Q: The target is a bacterial biotin/lipoyl-binding carrier protein.

Target sequence: MEDGFPVRAELPGTVAAVLVTAGSEVEAGATLVLLDSMKMEIPVLAPRAGHVRRVVVGPGDRLQQGDLVAVLDPALT

Starting nanobody, numbered sequentially along the chain: EVQLVESGGGVVQPGGSLRLSCVASRITFPIKYMAWYRQTPGNQRDWLATISLDGSATYADSVKGRFTVSRDNAKNTVYLQMNSLRPEDTALYYCRDLDRNYWGQGTLVTVSS

Structure prediction before any mutation:
Amino acid sequence: MEDGFPVRAELPGTVAAVLVTAGSEVEAGATLVLLDSMKMEIPVLAPRAGHVRRVVVGPGDRLQQGDLVAVLDPALT
Amino acid sequence: EVQLVESGGGVVQPGGSLRLSCVASRITFPIKYMAWYRQTPGNQRDWLATISLDGSATYADSVKGRFTVSRDNAKNTVYLQMNSLRPEDTALYYCRDLDRNYWGQGTLVTVSS
Repeated sequence: MEDGFPVRAELPGTVAAVLVTAGSEVEAGATLVLLDSMKMEIPVLAPRAGHVRRVVVGPGDRLQQGDLVAVLDPALT
Repeated sequence: EVQLVESGGGVVQPGGSLRLSCVASRITFPIKYMAWYRQTPGNQRDWLATISLDGSATYADSVKGRFTVSRDNAKNTVYLQMNSLRPEDTALYYCRDLDRNYWGQGTLVTVSS
């Protein structure tokens, strides 16, 4: 039950790509989003296995450290 | 799996300098993106700088001009040169492999008169 696991940006950057959608199953370490940070392509990684409840960012969004990127649920299947 | 060990922390007076090291081991290929963070009690880890494999670096505004990140790929080591230190720089400093999402144990920096 509960609120799911938030995945937040850990450095500033602009969303270059979103690689998952709601319902995607992910393993720990899977890339959810790519951030463009000053010519560096930094992955936003799933900190745990689960399925994606929601992705709250899209390409072109500018993020600061701490901004919500996605919410994961435990892998139930 | 990668292991990261920070060193070089200590006690310095305001205006002083320190150089931190982050040595990586247990890797089969170089770390593509390494970042430095710091953490004060009760707060999240704040991003400070990122350096890429080719030596290109970016910095948080709070440390730009005072901190310089560099790397020696032959030694699998990343450095953080900290100059013009202020009491608010007191924190536990961590290095982090951004592609493999591993953290070091941290090295403590205390800036006090």

A: All structures and binding effects here are computed estimates that experiments would have to confirm.

Q: What does Thr58Asp, in the nanobody's CDR2, do in the first round?

A: It scores far below the starting design, which remains the running best. Thr58 rests against the target's Met38. Aspartate swaps a methyl group for a negative charge, but the variant has no reliable placement on the target, so no new contacts explain the drop.

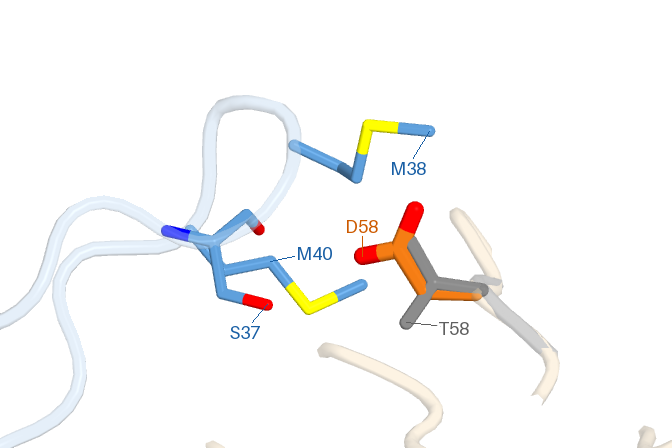
Thr58Asp near target Ser37, Met38 and Met40, overlaid on the earlier pose, with the old side chain gray, the new one orange and target residues blue. Here and below, any dashes link polar atoms that lie close in one sampled model; a bond that most other predictions lack is treated as absent in the text.

Q: What about Tyr33Trp in CDR1?

A: Predicted binding is much weaker. Tyr33 lies across the target's Met40, Glu41 and Ile42 and hydrogen-bonds to the Glu41 backbone. Tryptophan is aromatic too, but larger and without the hydroxyl, so it may not reproduce that fit. No dependable pose emerges.

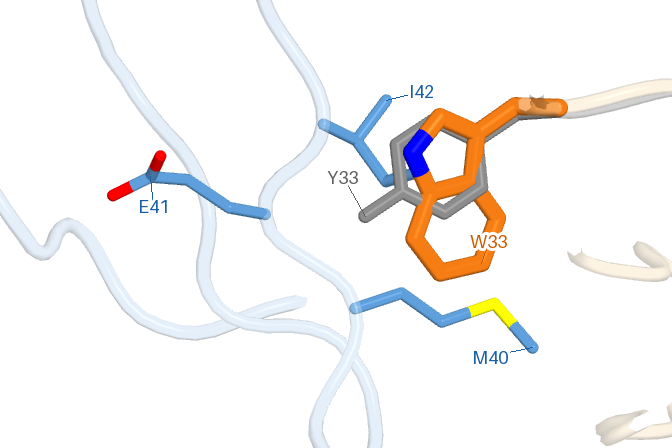
Tyr33Trp overlaid on the earlier pose, beside target Met40, Glu41 and Ile42.

Q: How do Ser56Trp in CDR2 and Arg96Asn in CDR3 fare together?

A: The pair is predicted to be very damaging. Ser56 only grazes the target's Met40, whereas Arg96 lies against its Glu10 and forms a salt bridge. Neutral asparagine cannot keep that charge pairing, and tryptophan adds considerable bulk. With the docking uncertain, either could be responsible.

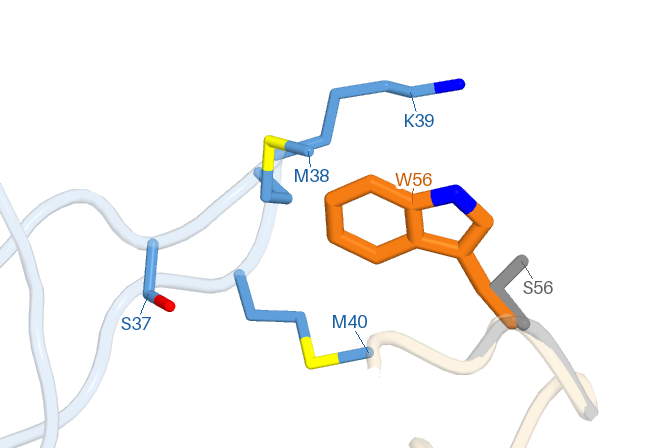
Ser56Trp overlaid on the earlier pose, near target Ser37 through Met40.

Q: And Phe29Gly in CDR1 with Asp99Ile in CDR3?

A: This variant scores above the start and becomes the running best. Position 29 has no consistent target contact either way. Asp99 only brushes the target's Pro43 and Leu45, while Ile99 settles against Pro43. Arg96 loses its packing against Glu10 but keeps the salt bridge. A hydrophobic side chain plausibly suits the proline ring better than a charged one, though the mutations are not tested separately.

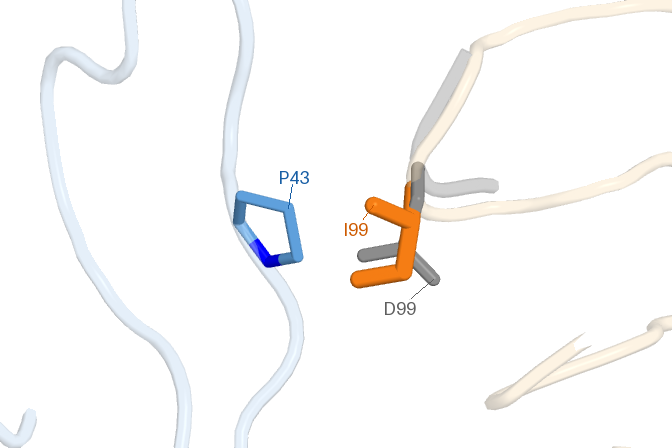
Asp99Ile beside target Pro43.

Q: Next is Tyr33Leu with Asn101Tyr in CDR3. What happens?

A: Predicted binding falls far below that of the running best, and the pose becomes unreliable. Leucine lacks both the ring and the hydroxyl that Tyr33 offers the target's Met40 to Ile42 strand. Asn101, which sits against target Leu45, also becomes much larger, so the cause is unresolved.

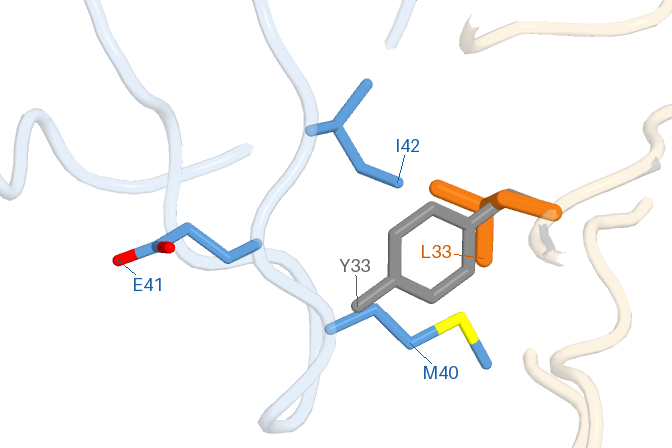
Tyr33Leu overlaid on the earlier pose, with target Met40, Glu41 and Ile42.

Q: What comes of Tyr33Asn with Ser52Trp in CDR2?

A: They score far below the running best. Both original residues touch the target's Met40. Asparagine can hydrogen-bond but probably cannot span what tyrosine covers, and tryptophan may crowd the space serine occupies. There is no trustworthy pose to tell these effects apart.

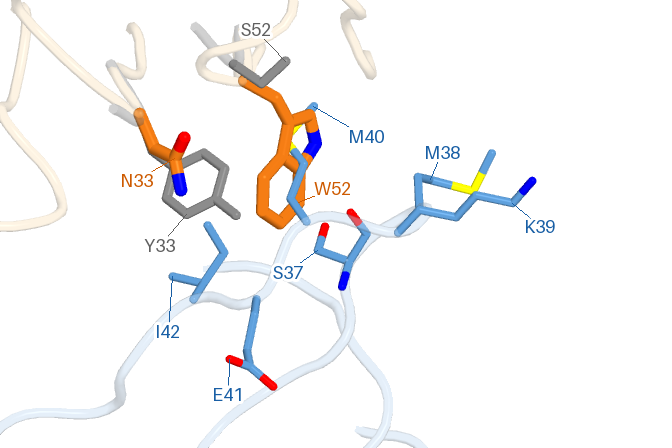
Tyr33Asn and Ser52Trp overlaid on the earlier pose, along target Ser37 through Ile42.

Q: How does Asn101Met do alone?

A: On this design it is predicted to be highly damaging. Asn101 contacts the target's Leu45, and the variant has no well-defined binding position. Methionine is a chemically reasonable neighbor for leucine, so the contacts leave this result unexplained.

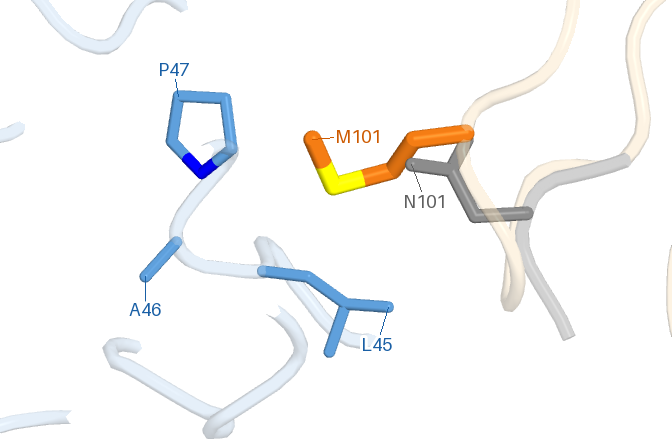
Asn101Met near target Leu45, Ala46 and Pro47.

Q: And Arg96Asn by itself?

A: Predicted binding is far weaker, with no reliable docking. This isolates the nanobody residue that forms the salt bridge to target Glu10. Asparagine is shorter and uncharged, which suggests that arginine's reach and positive charge help anchor the complex.

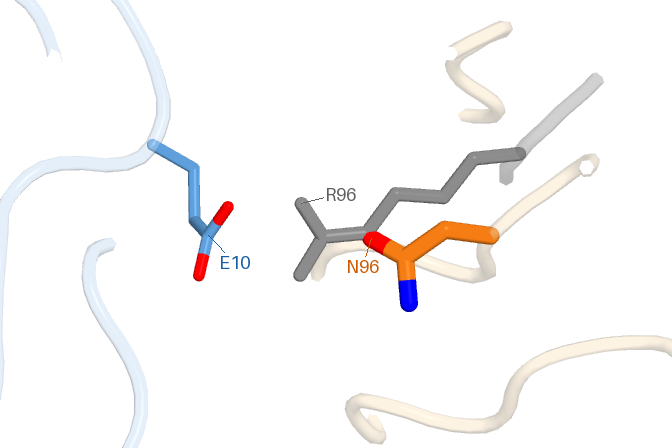
Arg96Asn beside target Glu10.

Q: What does Tyr33Glu with Arg96Lys give?

A: The combination scores far below the running best, without a settled pose. Lysine keeps a positive charge for the target's Glu10, although it lacks arginine's forked hydrogen-bonding group. Glutamate removes the ring that covers Met40 and Ile42 and may repel Glu41. This round cannot show whether lysine alone would be tolerated.

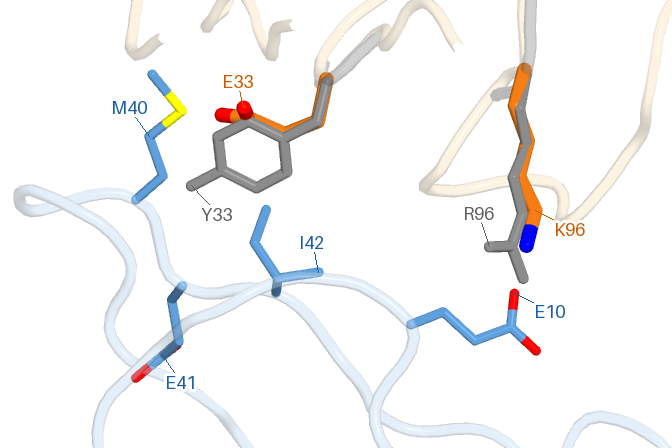
Tyr33Glu and Arg96Lys overlaid on the earlier pose, with target Glu10, Met40, Glu41 and Ile42.

Q: What does Thr58Asp do on the design carrying Gly29 and Ile99?

A: Here it is predicted to be advantageous, and it joins the running best. Asp58 keeps threonine's contact with the target's Met38 and adds a hydrogen bond to Ser37, a likely source of the gain since carboxylates are good acceptors. The same mutation scores far below the start in the first round, so its effect depends on the rest of the nanobody, for reasons the contacts do not reveal.

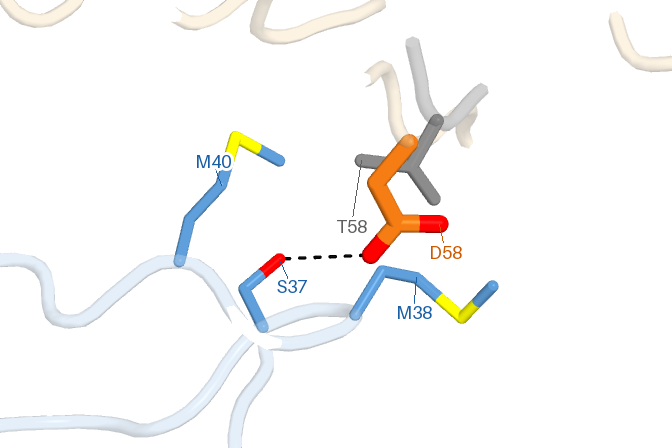
Thr58Asp with target Ser37, Met38 and Met40.

Q: How about Thr50Ile and Asp58Ile, both in CDR2?

A: Together they make predicted binding much weaker. Thr50 sits against the target's Met40, where isoleucine needs more room, and an isoleucine side chain at 58 cannot hydrogen-bond to Ser37. Either change could account for the loss of a credible pose.

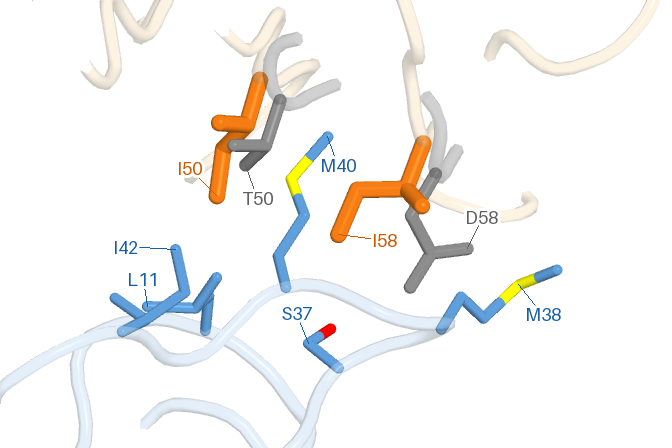
Thr50Ile and Asp58Ile near target Leu11, Ser37, Met38, Met40 and Ile42.

Q: What happens with Ser52Trp alone?

A: It scores far below the running best and docks unreliably. Ser52 already touches the target's Met40 with a very small side chain, so there is probably too little space for an indole ring.

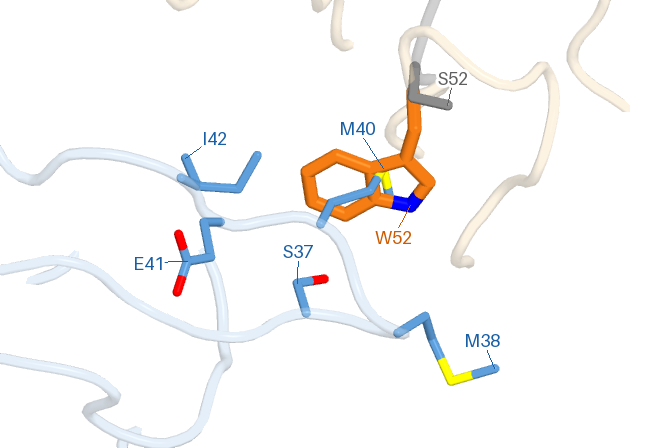
Ser52Trp overlaid on the earlier pose, near target Ser37, Met38 and Met40 through Ile42.

Q: And Pro30Asp in CDR1 with the reversion Asp58Thr?

A: Predicted binding is weaker, so neither is kept. Position 30 makes no lasting target contact with either residue. Thr58 touches the target's Met38 and Met40 but gives up the hydrogen bond to Ser37. That loss could explain the decline, though removing a proline may also alter the loop.

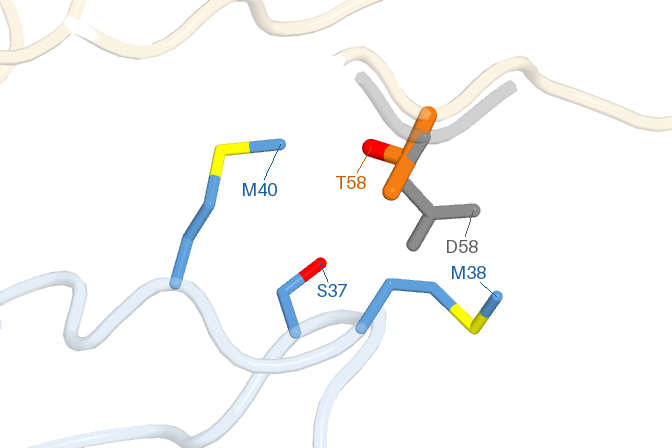
Asp58Thr beside target Ser37, Met38 and Met40.

Q: How does Asn101Met fare with Asp58 in place?

A: It scores above the running best and is carried forward. Met101 retains asparagine's contact with the target's Leu45 and extends to Pro47, while the nanobody's Tyr33 picks up Pro43. A flexible, nonpolar chain seems to suit this hydrophobic patch. Yet it is predicted to be highly damaging without Asp58, and no contact explains that dependence.

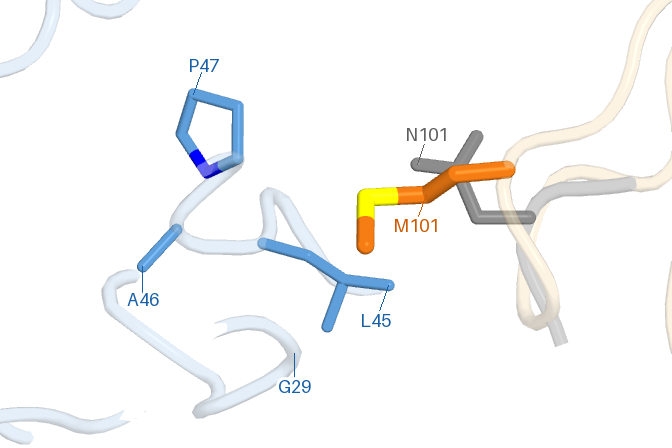
Asn101Met with target Gly29, Leu45, Ala46 and Pro47.

Q: What about Thr50Leu with Leu98Tyr in CDR3?

A: The pair is predicted to be damaging and is dropped. Leu98 only skims the target's Glu10, Ile42 and Leu45, whereas Tyr98 presses against Glu10, Ile42 and Pro43 and hydrogen-bonds to the Pro43 backbone. But position 50 keeps Met40 and loses Ile42, Tyr33 loses packing against Glu41 and Pro43, and Arg96 loses the packing it has by now regained against Glu10. The larger side chains may gain contacts at the expense of more valuable ones.

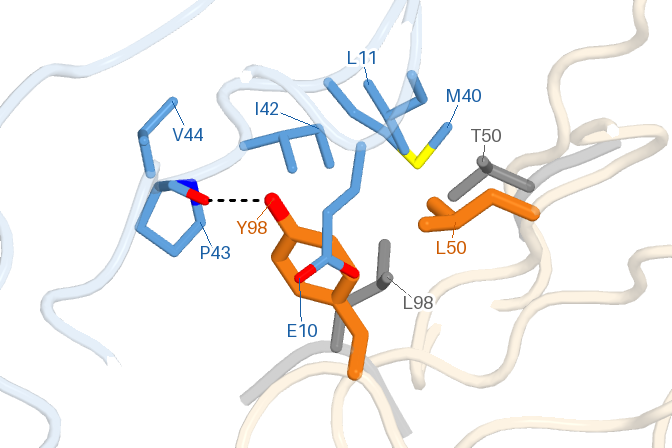
Thr50Leu and Leu98Tyr among target Glu10, Leu11, Met40, Ile42, Pro43 and Val44.

Q: What is the result of Ser52Trp with Ala57Ile in CDR2?

A: Predicted binding is far weaker, and no stable placement is found. Ala57 lightly touches the target's Met38 and Met40, and Ser52 sits against Met40. Both mutations add bulk there. Tryptophan alone causes a large drop on an earlier design, so this says little about isoleucine.

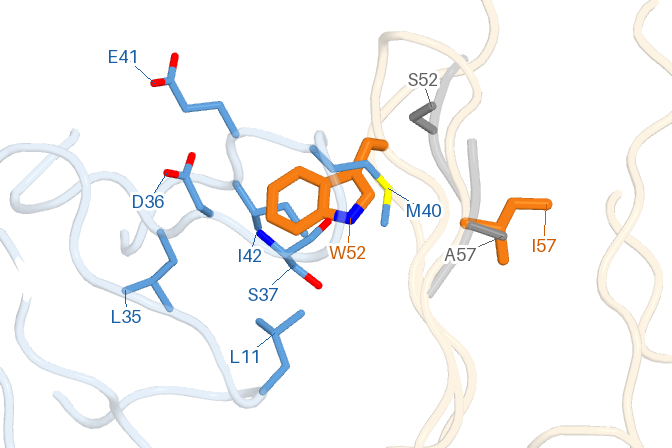
Ser52Trp and Ala57Ile overlaid on the earlier pose, near target Leu11, Leu35 through Ser37, and Met40 through Ile42.

Q: And Tyr33Glu with Ile99Phe?

A: This variant scores far below the running best, with its pose in doubt. Tyr33 now covers the target's Met40 through Pro43 and bonds to the Glu41 backbone, a role glutamate is unlikely to fill. Phenylalanine keeps position 99 hydrophobic beside Pro43, but its own effect cannot be separated.

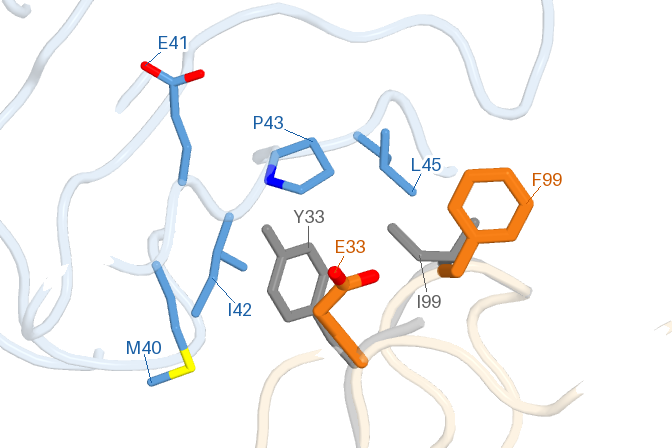
Tyr33Glu and Ile99Phe overlaid on the earlier pose, with target Met40 through Pro43 and Leu45.

Q: What do Met34Leu in CDR1 and Ser56Leu in CDR2 do?

A: Predicted binding is stronger, and both enter the running best. Position 34 has no regular target contact before or after. Ser56 by now rests on the target's Met40, and Leu56 reaches Lys39 as well. Leucine can lie along the nonpolar parts of both side chains, which may explain the gain, though Leu34 could contribute indirectly.

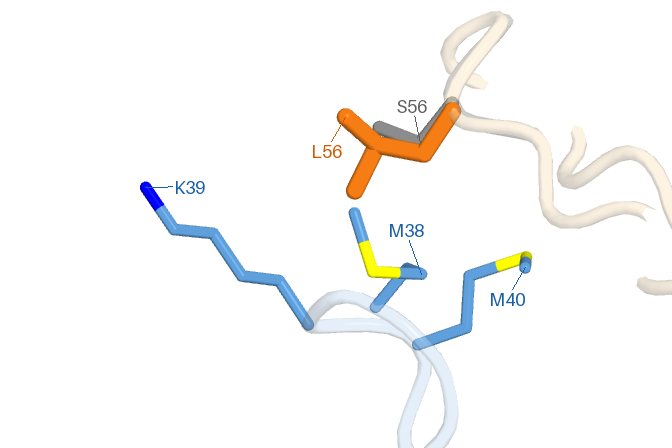
Ser56Leu beside target Met38, Lys39 and Met40.

Q: What does Asp58Thr do by itself?

A: It is predicted to be strongly damaging, so Asp58 stays. Threonine again touches the target's Met38 and Met40 and loses the hydrogen bond to Ser37. With nothing else mutated, this suggests that the polar link is worth more than the extra packing.

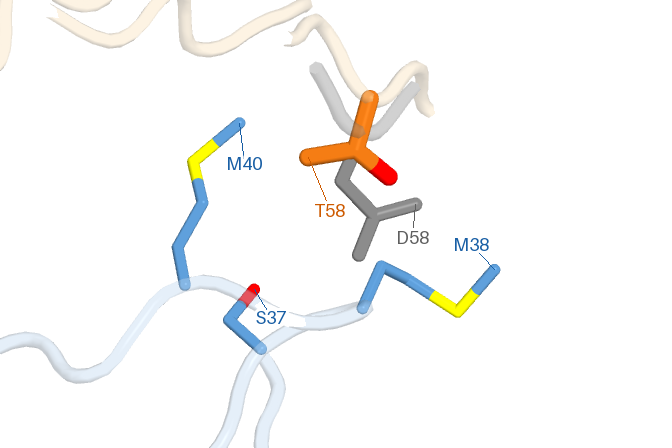
Asp58Thr near target Ser37, Met38 and Met40.

Q: Which design is best overall?

A: The one carrying Phe29Gly, Met34Leu, Ser56Leu, Thr58Asp, Asp99Ile and Asn101Met. It scores far above the start, and its interface is predicted with confidence.

Final sequence: EVQLVESGGGVVQPGGSLRLSCVASRITGPIKYLAWYRQTPGNQRDWLATISLDGLADYADSVKGRFTVSRDNAKNTVYLQMNSLRPEDTALYYCRDLIRMYWGQGTLVTVSS

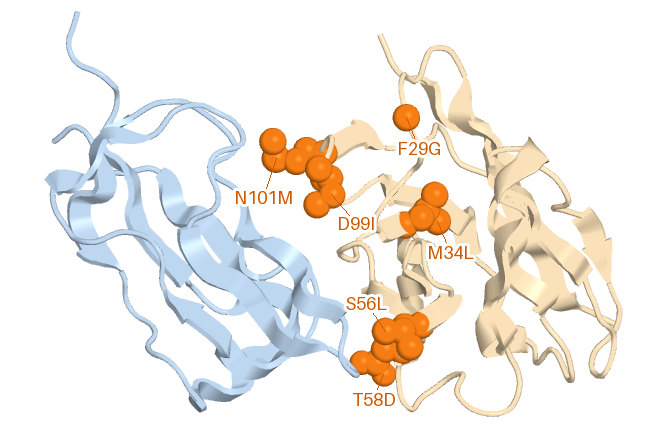
The whole final complex, with the target pale blue, the nanobody pale orange and side chains that differ from the start as orange spheres.

Q: What does this target want from a binder?

A: The predictions favor tyrosine at nanobody position 33, covering target Met40 to Ile42 and bonding to the Glu41 backbone, and arginine at 96, paired with Glu10. They favor small residues at 50 and 52 beside Met40 and, in the later designs, aspartate at 58 for Ser37.

Around these, the best design places nonpolar side chains on the target: Leu56 on Lys39 and Met40, Leu98 on Ile42, Ile99 on Pro43 and Met101 on Leu45. Its framework contributes too, though untested by mutation: Tyr37 hydrogen-bonds to the target's Glu10 backbone, the Arg45 and Trp47 backbones bond to Gln65, and Trp47 lies against Leu11 and Pro12.

The predictions argue against replacing Tyr33, removing the charge at 96, putting tryptophan at 52 or giving up Asp58 once it is established. They also warn against judging a mutation on one background, since Asp58 and Met101 are each favored only after other changes are in place.